The target is Killer suppression protein from Mycobacterium.

Target sequence: MVGRDYLRGGSEQRGRFGGILIIVSFATPELRLLCEEPKVAKAKLGDDVARLLRARLADLRSADGLLDLPTGNPRIDGDSYLLDLGSSATMRWEPYGRSAKPAENGLLDWGRVNRVKLVQIDRNTR

Starting nanobody, numbered sequentially along the chain: EVQLVESGGGTVQPGGSLRLSCEVSGTISYLYRYGWDRQAPGKQRELVATIRLNGRTGYADSVKGRFAISRDKDKNTVYLEMNNLKPEDTAVYYCDVRFIASSSGRIHRSWGQGTQVTVSS

The two are predicted to dock like this:
Amino acid sequence: MVGRDYLRGGSEQRGRFGGILIIVSFATPELRLLCEEPKVAKAKLGDDVARLLRARLADLRSADGLLDLPTGNPRIDGDSYLLDLGSSATMRWEPYGRSAKPAENGLLDWGRVNRVKLVQIDRNTR
Amino acid sequence: EVQLVESGGGTVQPGGSLRLSCEVSGTISYLYRYGWDRQAPGKQRELVATIRLNGRTGYADSVKGRFAISRDKDKNTVYLEMNNLKPEDTAVYYCDVRFIASSSGRIHRSWGQGTQVTVSS
């Protein structure tokens, strides 16, 4: 259970360097199953992408803030946060709840975003 | 382009204190984290202290209670107060920042050339 694990114990590690633990959610039951059930991920995404998905979810669970993820070429595209699953696929995450509240300039304050919802996994044509 | 200039290093005796400063200049997009790293000879570079835009701070266990990070928002300057210094604190100290470039959405990290801190018995 990816999203709920971040509420439990990560606070102690996050406090070391001031980041905020990431709380994940999923836009659809299908996306949740992909993230929670390795066999479903393998069947739908193939072995390599499924392995990278698990690795990126582990990174999100342990990271000291969304912008500090160590791998996956993290980047911002409009109101979305993108993480690559190798060259074959890209995860698209969107802020939710209080993290979706824009700053005074009408734009998201990405330094304060810690609640993100997986909205799709895009397959790259190769 | 972001430029970082560290200052305030020097040589002190064990138990002594130093205050490091880092002035951040240049074209700045969305700067979300200031920090100090250090690297002793023959050792890997390690994160020592951080401060974020909301004022939250974080420290490596080896310096907690002895070091304090702060910033002056008006001057784009970050400080590291180092107290009760020990020989194992000897290292080059680097200011680092992380930011998002508005044109690309890419996450960037920059740091300066460093300032030497030596704690000699």

All structures and outcomes here are computed predictions, and none has been confirmed by experiment.

Problem: What happens when the binder mutates arginine 52 to tyrosine and arginine 98 to isoleucine?

Solution: Predicted affinity is far higher, and this becomes the working design. The starting nanobody has no reliable placement on the target. Now Tyr52 in CDR2 lies against target Gly18 and hydrogen-bonds to the backbone of target Phe17 and Gly19, while Ile98 in CDR3 meets target Asp68. A flat ring plausibly suits this glycine-rich loop, though neither mutation is tested alone.

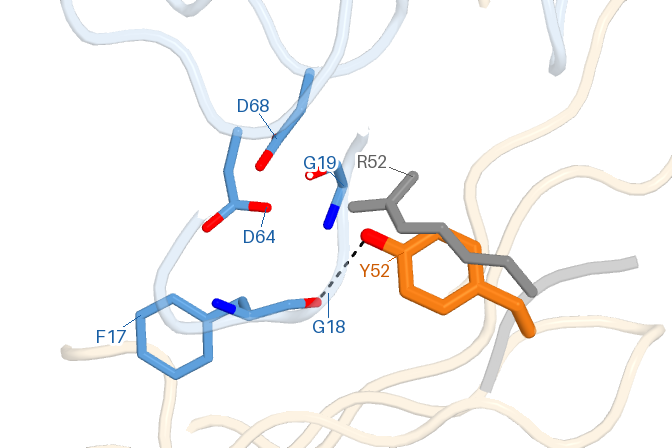
Arginine 52 (old side chain, gray) to tyrosine (new, orange), with target Phe17, Gly18 and Gly19 in blue. In every panel, a dashed line is a polar contact in that particular model; only those that persist from model to model count as bonds in the text.

Problem: How does mutating tyrosine 59 to tryptophan in CDR2 affect the working design?

Solution: The variant ranks lower and is dropped. Either ring only grazes target Arg16 and Phe17, so the contacts do not explain the difference.

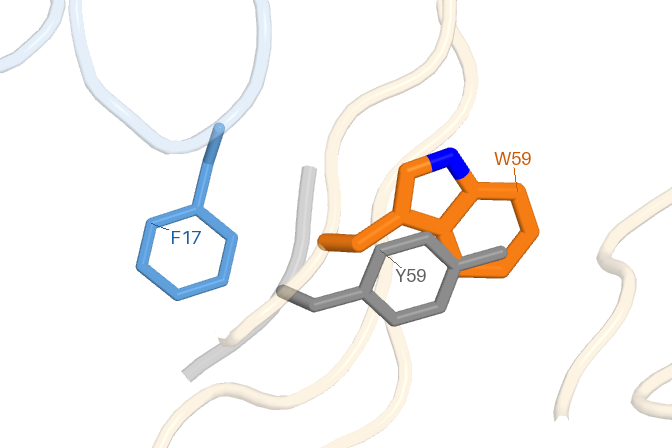
Tyrosine 59 to tryptophan, with target Phe17.

Problem: What follows from tyrosine 32 to lysine, arginine 56 to serine and glycine 58 to phenylalanine?

Solution: The combination is predicted to be very damaging and is discarded. In the working design, Tyr32 in CDR1 rests on target Leu67 and Gly111. In CDR2, Arg56 meets target Arg14 and Gly18, and Gly58 skirts the same loop. The variant cannot be placed reliably, perhaps through lost packing or crowding.

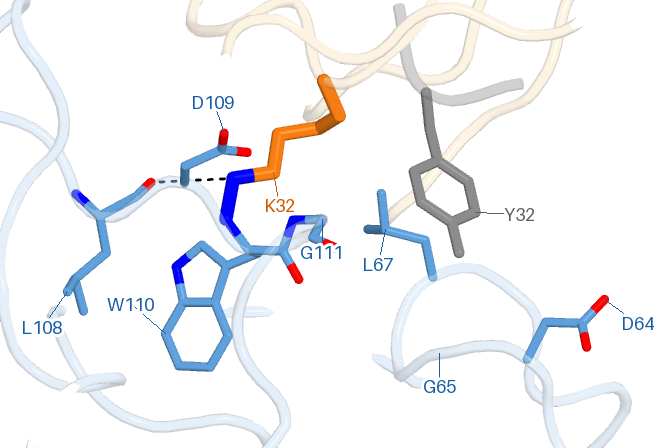
Tyrosine 32 to lysine, with target Leu67, Trp110 and Gly111.

Problem: How does the binder fare with tyrosine 52 to valine, glycine 58 to arginine and arginine 109 to serine?

Solution: It ranks far lower, so the working design stands. No dependable pose emerges. The mutations remove both the ring lying on target Gly18 and a salt bridge from CDR3 Arg109 to target Asp68, and either loss could matter.

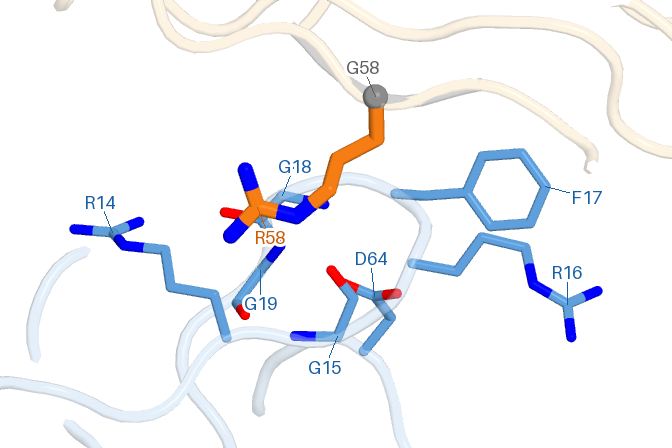
Glycine 58 to arginine, overlaid on the earlier pose, with target Arg16, Phe17 and Gly18.

Problem: What does tyrosine 32 to leucine do in CDR1?

Solution: The modelled interaction gets stronger, and the mutation is kept. Leu32 retains the contact with target Leu67 and exchanges target Gly111 for Trp110. A compact hydrophobic side chain seems to fit these two nonpolar residues better. Other binder residues adjust: Tyr30 gives up hydrogen bonds to target Asp109 and Gly111 and meets Leu107, while Tyr52 reaches target Gly111 and Arg56 reaches target Ile20.

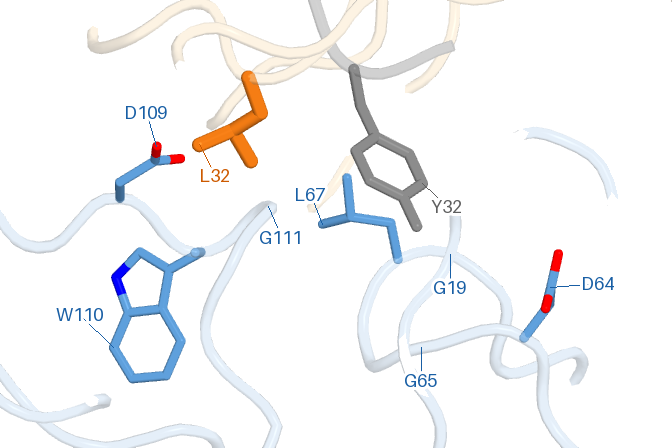
Tyrosine 32 to leucine, with target Leu67 and Trp110.

Problem: What comes of tyrosine 30 to isoleucine with leucine 32 to tyrosine, both in CDR1?

Solution: Predicted affinity is much lower, and neither is kept. Tyr30 lies against target Leu107 and Leu108 and hydrogen-bonds to the latter's backbone. Isoleucine, shorter and lacking a side-chain donor, finds no lasting partner. Tyr32 touches target Leu67, Trp110 and Gly111, but reverses the previous round's favorable mutation, so both changes may contribute.

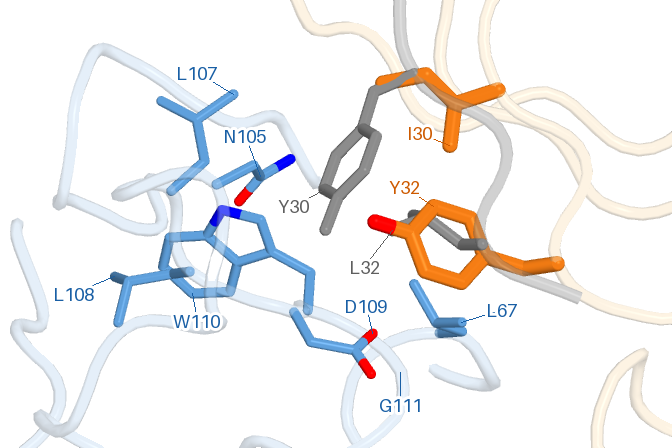
Leucine 32 to tyrosine and tyrosine 30 to isoleucine, with target Leu67, Leu107 and Trp110.

Problem: What is the effect of tyrosine 30 to arginine and histidine 108 to glutamate?

Solution: The pair is predicted to be advantageous and joins the working design. Arg30, long and able to donate hydrogen bonds, preserves the contact with target Leu107 and the bond to the target's Leu108 backbone. Binder position 108 in CDR3 has no consistent partner before or after, so the contacts leave the gain unexplained.

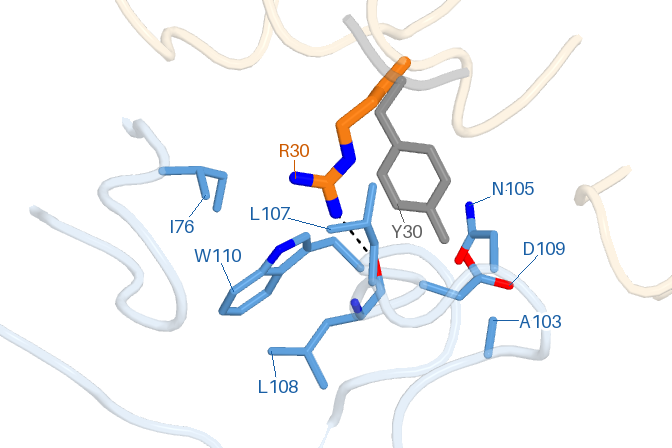
Tyrosine 30 to arginine, with target Leu107 and Leu108.

Problem: How do isoleucine 98 to alanine and isoleucine 100 to methionine perform in CDR3?

Solution: The modelled interaction gets much weaker, and both isoleucines stay. Ile98 by now rests on target Leu67, which alanine appears too short to reach. Met100 still meets target Ile76. Binder Arg33 gains a salt bridge to target Asp68, but Arg30 loses its hold and Leu32 leaves target Trp110.

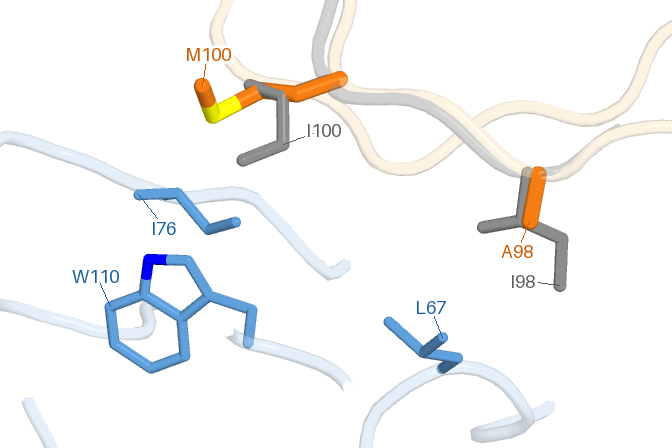
Isoleucine 100 to methionine and isoleucine 98 to alanine, with target Leu67, Ile76 and Trp110.

Problem: What about arginine 56 to glutamate, isoleucine 98 to threonine and isoleucine 107 to tyrosine?

Solution: This variant ranks far lower and is set aside, with no trustworthy pose. In the working design, Arg56 hydrogen-bonds to the backbone of target Gly18 and Gly111, and CDR3 Ile107 nestles among target Leu67, Ile76 and Tyr81. Glutamate cannot donate such bonds, threonine brings polarity beside target Leu67, and tyrosine may be too bulky.

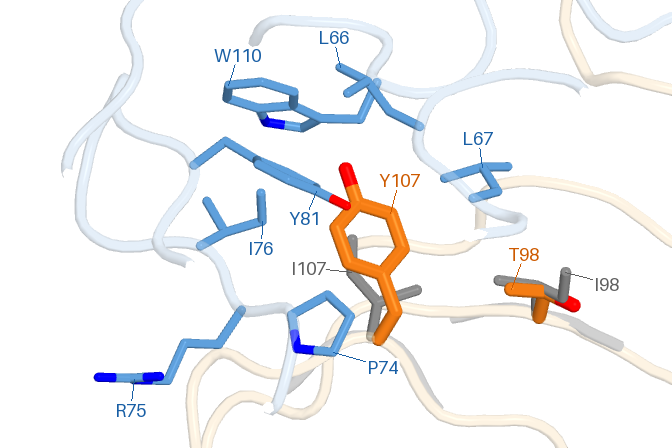
Isoleucine 107 to tyrosine and isoleucine 98 to threonine, overlaid on the earlier pose, with target Leu67, Ile76 and Tyr81.

Problem: What results from arginine 30 to valine, asparagine 54 to tryptophan and isoleucine 98 to phenylalanine?

Solution: Predicted affinity is far lower, and nothing carries forward. With the variant's placement uncertain, explanations are tentative. Valine may lose Arg30's bond to target Leu108, and phenylalanine may crowd target Leu67. Asn54 in CDR2 only brushes target Asp109 and Arg112, so it has little contact to lose.

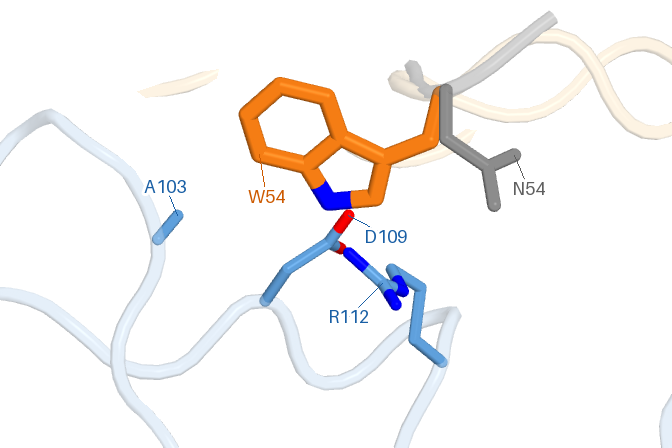
Asparagine 54 to tryptophan, overlaid on the earlier pose, with target Asp109 and Arg112.

Problem: What if CDR2 mutates tyrosine 52 to arginine, glycine 58 to tryptophan and tyrosine 59 to leucine?

Solution: The set is predicted to be severely damaging and is rejected. No convincing complex forms in the model. Losing Tyr52's packing against target Gly18, Leu67 and Gly111 is a plausible cause, though tryptophan might also crowd the target loop around Phe17, which binder Gly58 and Tyr59 only skim.

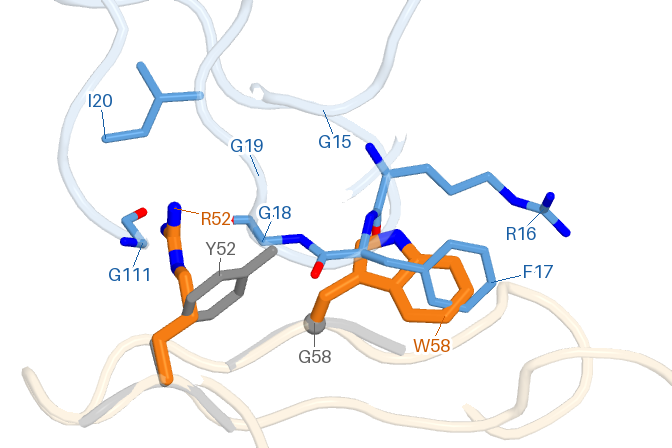
Tyrosine 52 to arginine and glycine 58 to tryptophan, overlaid on the earlier pose, with target Phe17, Gly18 and Gly19.

Problem: Where do tyrosine 52 to glutamate and tyrosine 59 to tryptophan leave the binder?

Solution: It ranks far lower, and both tyrosines remain. The pose shifts, with Glu52 merely grazing target Gly111 and Arg112 and Trp59 settling against target Arg14. Binder Thr50 and Arg56 lose their bonds to the backbone of target Phe17 and Gly18, respectively. Tryptophan alone costs less in the second round, which suggests that Tyr52 is an anchor.

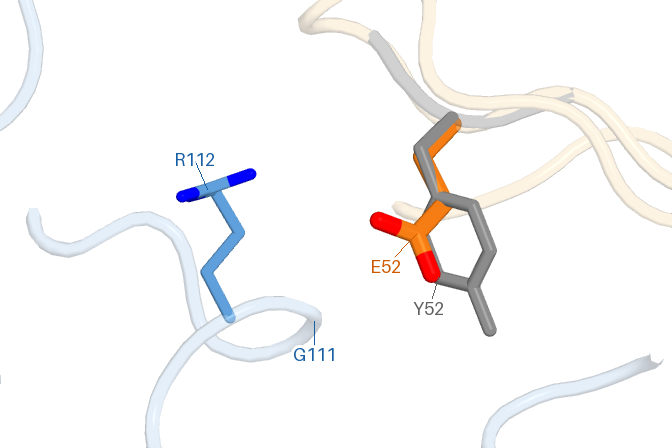
Tyrosine 52 to glutamate, with the earlier binder overlaid on the variant's pose beside target Gly111 and Arg112.

Problem: What do leucine 31 to tyrosine, asparagine 54 to aspartate and alanine 101 to serine do together?

Solution: Predicted affinity is higher, and all three enter the working design. Positions 31 in CDR1 and 101 in CDR3 make no lasting contact either way, and Asp54, like asparagine, only brushes target Asp109 and Arg112. Binder Tyr59 gains a backbone hydrogen bond with target Arg16, while Arg56 stops packing against target Gly18. The benefit may be indirect and cannot be assigned to one mutation.

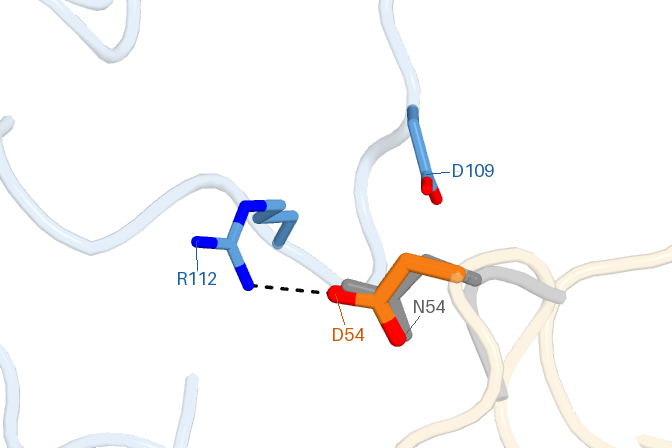
Asparagine 54 to aspartate, with target Asp109 and Arg112.

Problem: How do leucine 53 to phenylalanine and arginine 56 to lysine fare in CDR2?

Solution: The modelled interaction gets far weaker, so both are dropped. Phe53 keeps leucine's contact with target Asp109 and adds Ala103. Lys56 abandons arginine's packing against target Arg14 and Ile20 and its bonds to target Gly18 and Gly111, ending up beside the target's positive Arg112. Charge alone apparently cannot replace arginine's branched hydrogen-bonding tip.

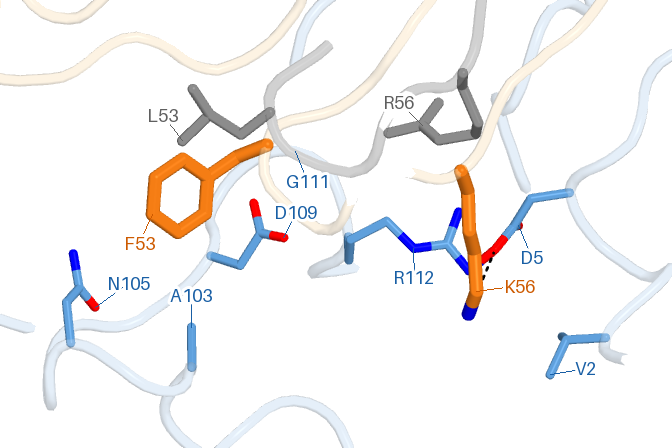
Arginine 56 to lysine and leucine 53 to phenylalanine, with target Ala103, Asp109 and Arg112.

Problem: What happens with leucine 32 to tryptophan, tyrosine 52 to tryptophan and isoleucine 98 to valine?

Solution: The variant ranks much lower and is not adopted. Trp32 still meets target Leu67 and Trp110, and Trp52 spreads across target Gly18, Gly19, Leu67 and Gly111. However, Val98 scarcely reaches target Leu67, Arg30 loses its bond to target Leu108, and Ile107 leaves target Ile76. The larger rings may disturb the surrounding fit.

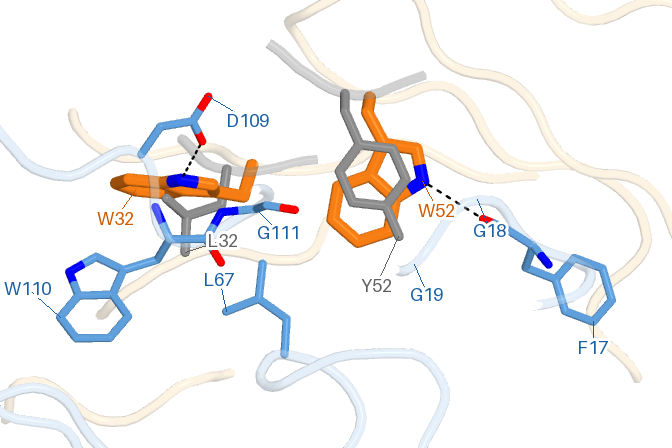
Tyrosine 52 to tryptophan and leucine 32 to tryptophan, with target Gly18, Leu67 and Trp110.

Problem: What follows from tyrosine 59 to valine and isoleucine 107 to serine?

Solution: The pair is predicted to be highly damaging and is left behind. No reliable pose remains. Small, polar serine probably cannot replace isoleucine among target Leu67, Ile76 and Tyr81. Tyr59 bonds to target Arg16 through its backbone, which valine could in principle also do, but the effects are not separated.

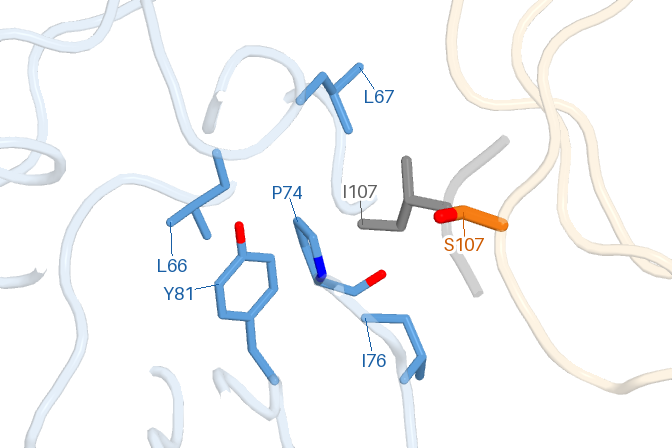
Isoleucine 107 to serine, overlaid on the earlier pose, with target Leu67, Ile76 and Tyr81.

Problem: How does the binder respond to aspartate 54 to threonine and glycine 105 to serine?

Solution: Predicted affinity is lower, and the working design holds. Thr54 stays at the fringe of target Asp109 and Arg112, and Ser105 in CDR3 keeps glycine's backbone bond with target Ile76. Neighboring binder Arg106 loses contact with target Arg75, perhaps because glycine's flexibility helps position it.

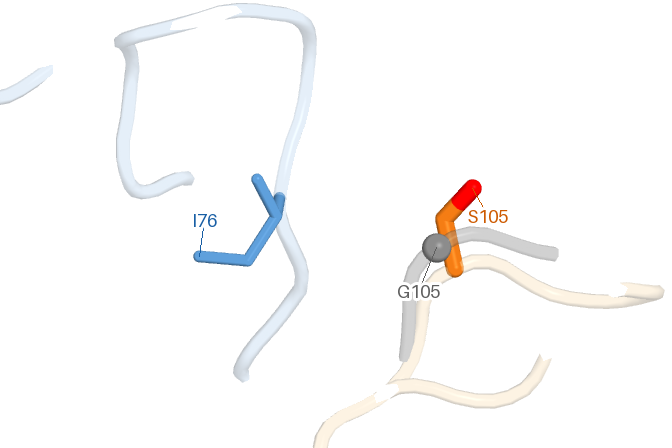
Glycine 105 to serine, with target Ile76.

Problem: What comes of arginine 33 to isoleucine and leucine 53 to glutamine?

Solution: The modelled interaction gets much weaker, and neither is retained. The binder adopts a different pose. Where Arg33 in CDR1 only grazes target Leu67, Ile33 meets target Ile76 and Trp110, while Gln53 loses leucine's contact with target Asp109. The new hydrophobic contacts apparently do not compensate for the rearrangement.

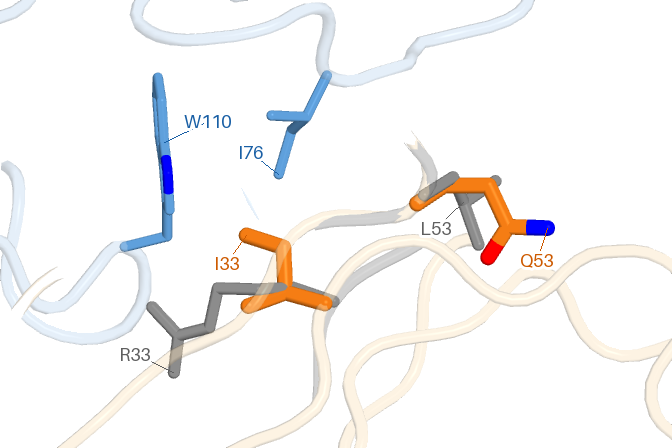
Arginine 33 to isoleucine and leucine 53 to glutamine, with the earlier binder overlaid on the variant's pose beside target Ile76 and Trp110.

The best design overall is the working design from round thirteen, which ranks far higher than the start and has a confidently predicted interface. It carries Arg30, Tyr31, Leu32, Tyr52, Asp54, Ile98, Ser101 and Glu108.

Final sequence: EVQLVESGGGTVQPGGSLRLSCEVSGTISRYLRYGWDRQAPGKQRELVATIYLDGRTGYADSVKGRFAISRDKDKNTVYLEMNNLKPEDTAVYYCDVIFISSSSGRIERSWGQGTQVTVSS

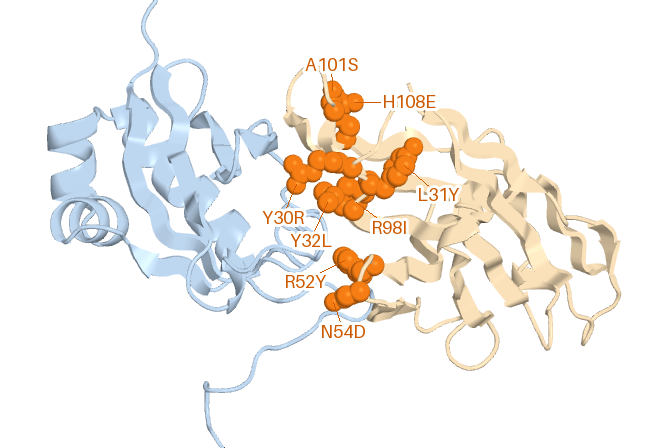
The final complex, with the target pale blue, the binder pale orange and side chains that differ from the start as orange spheres.

Against the target's glycine-rich loop, the predictions favor tyrosine at binder position 52 and arginine at 56, both combining packing with hydrogen bonds to the target backbone. Binder Leu47, Thr50 and Ala60 support them by contacting target Phe17.

On the hydrophobic surface formed by target Leu67, Ile76, Tyr81 and Trp110, they favor medium-sized aliphatic side chains: leucine at 32 and isoleucine at 98, 100 and 107. Binder Gly105 and Ile107 also make backbone bonds to the target strand at Ile76 and Pro74. Position 30 appears to suit a long hydrogen-bond donor, arginine or tyrosine, that reaches target Leu108, while Leu53 rests on target Asp109.

The predictions disfavor replacing Tyr52 or Arg56, even with similar residues, shrinking Ile98 or Ile107 or making them polar, and adding bulk at 32, 58 or 59. Most of these warnings rest on combined mutations, and only the preferences for leucine over tyrosine at 32 and tyrosine over tryptophan at 59 come from single changes.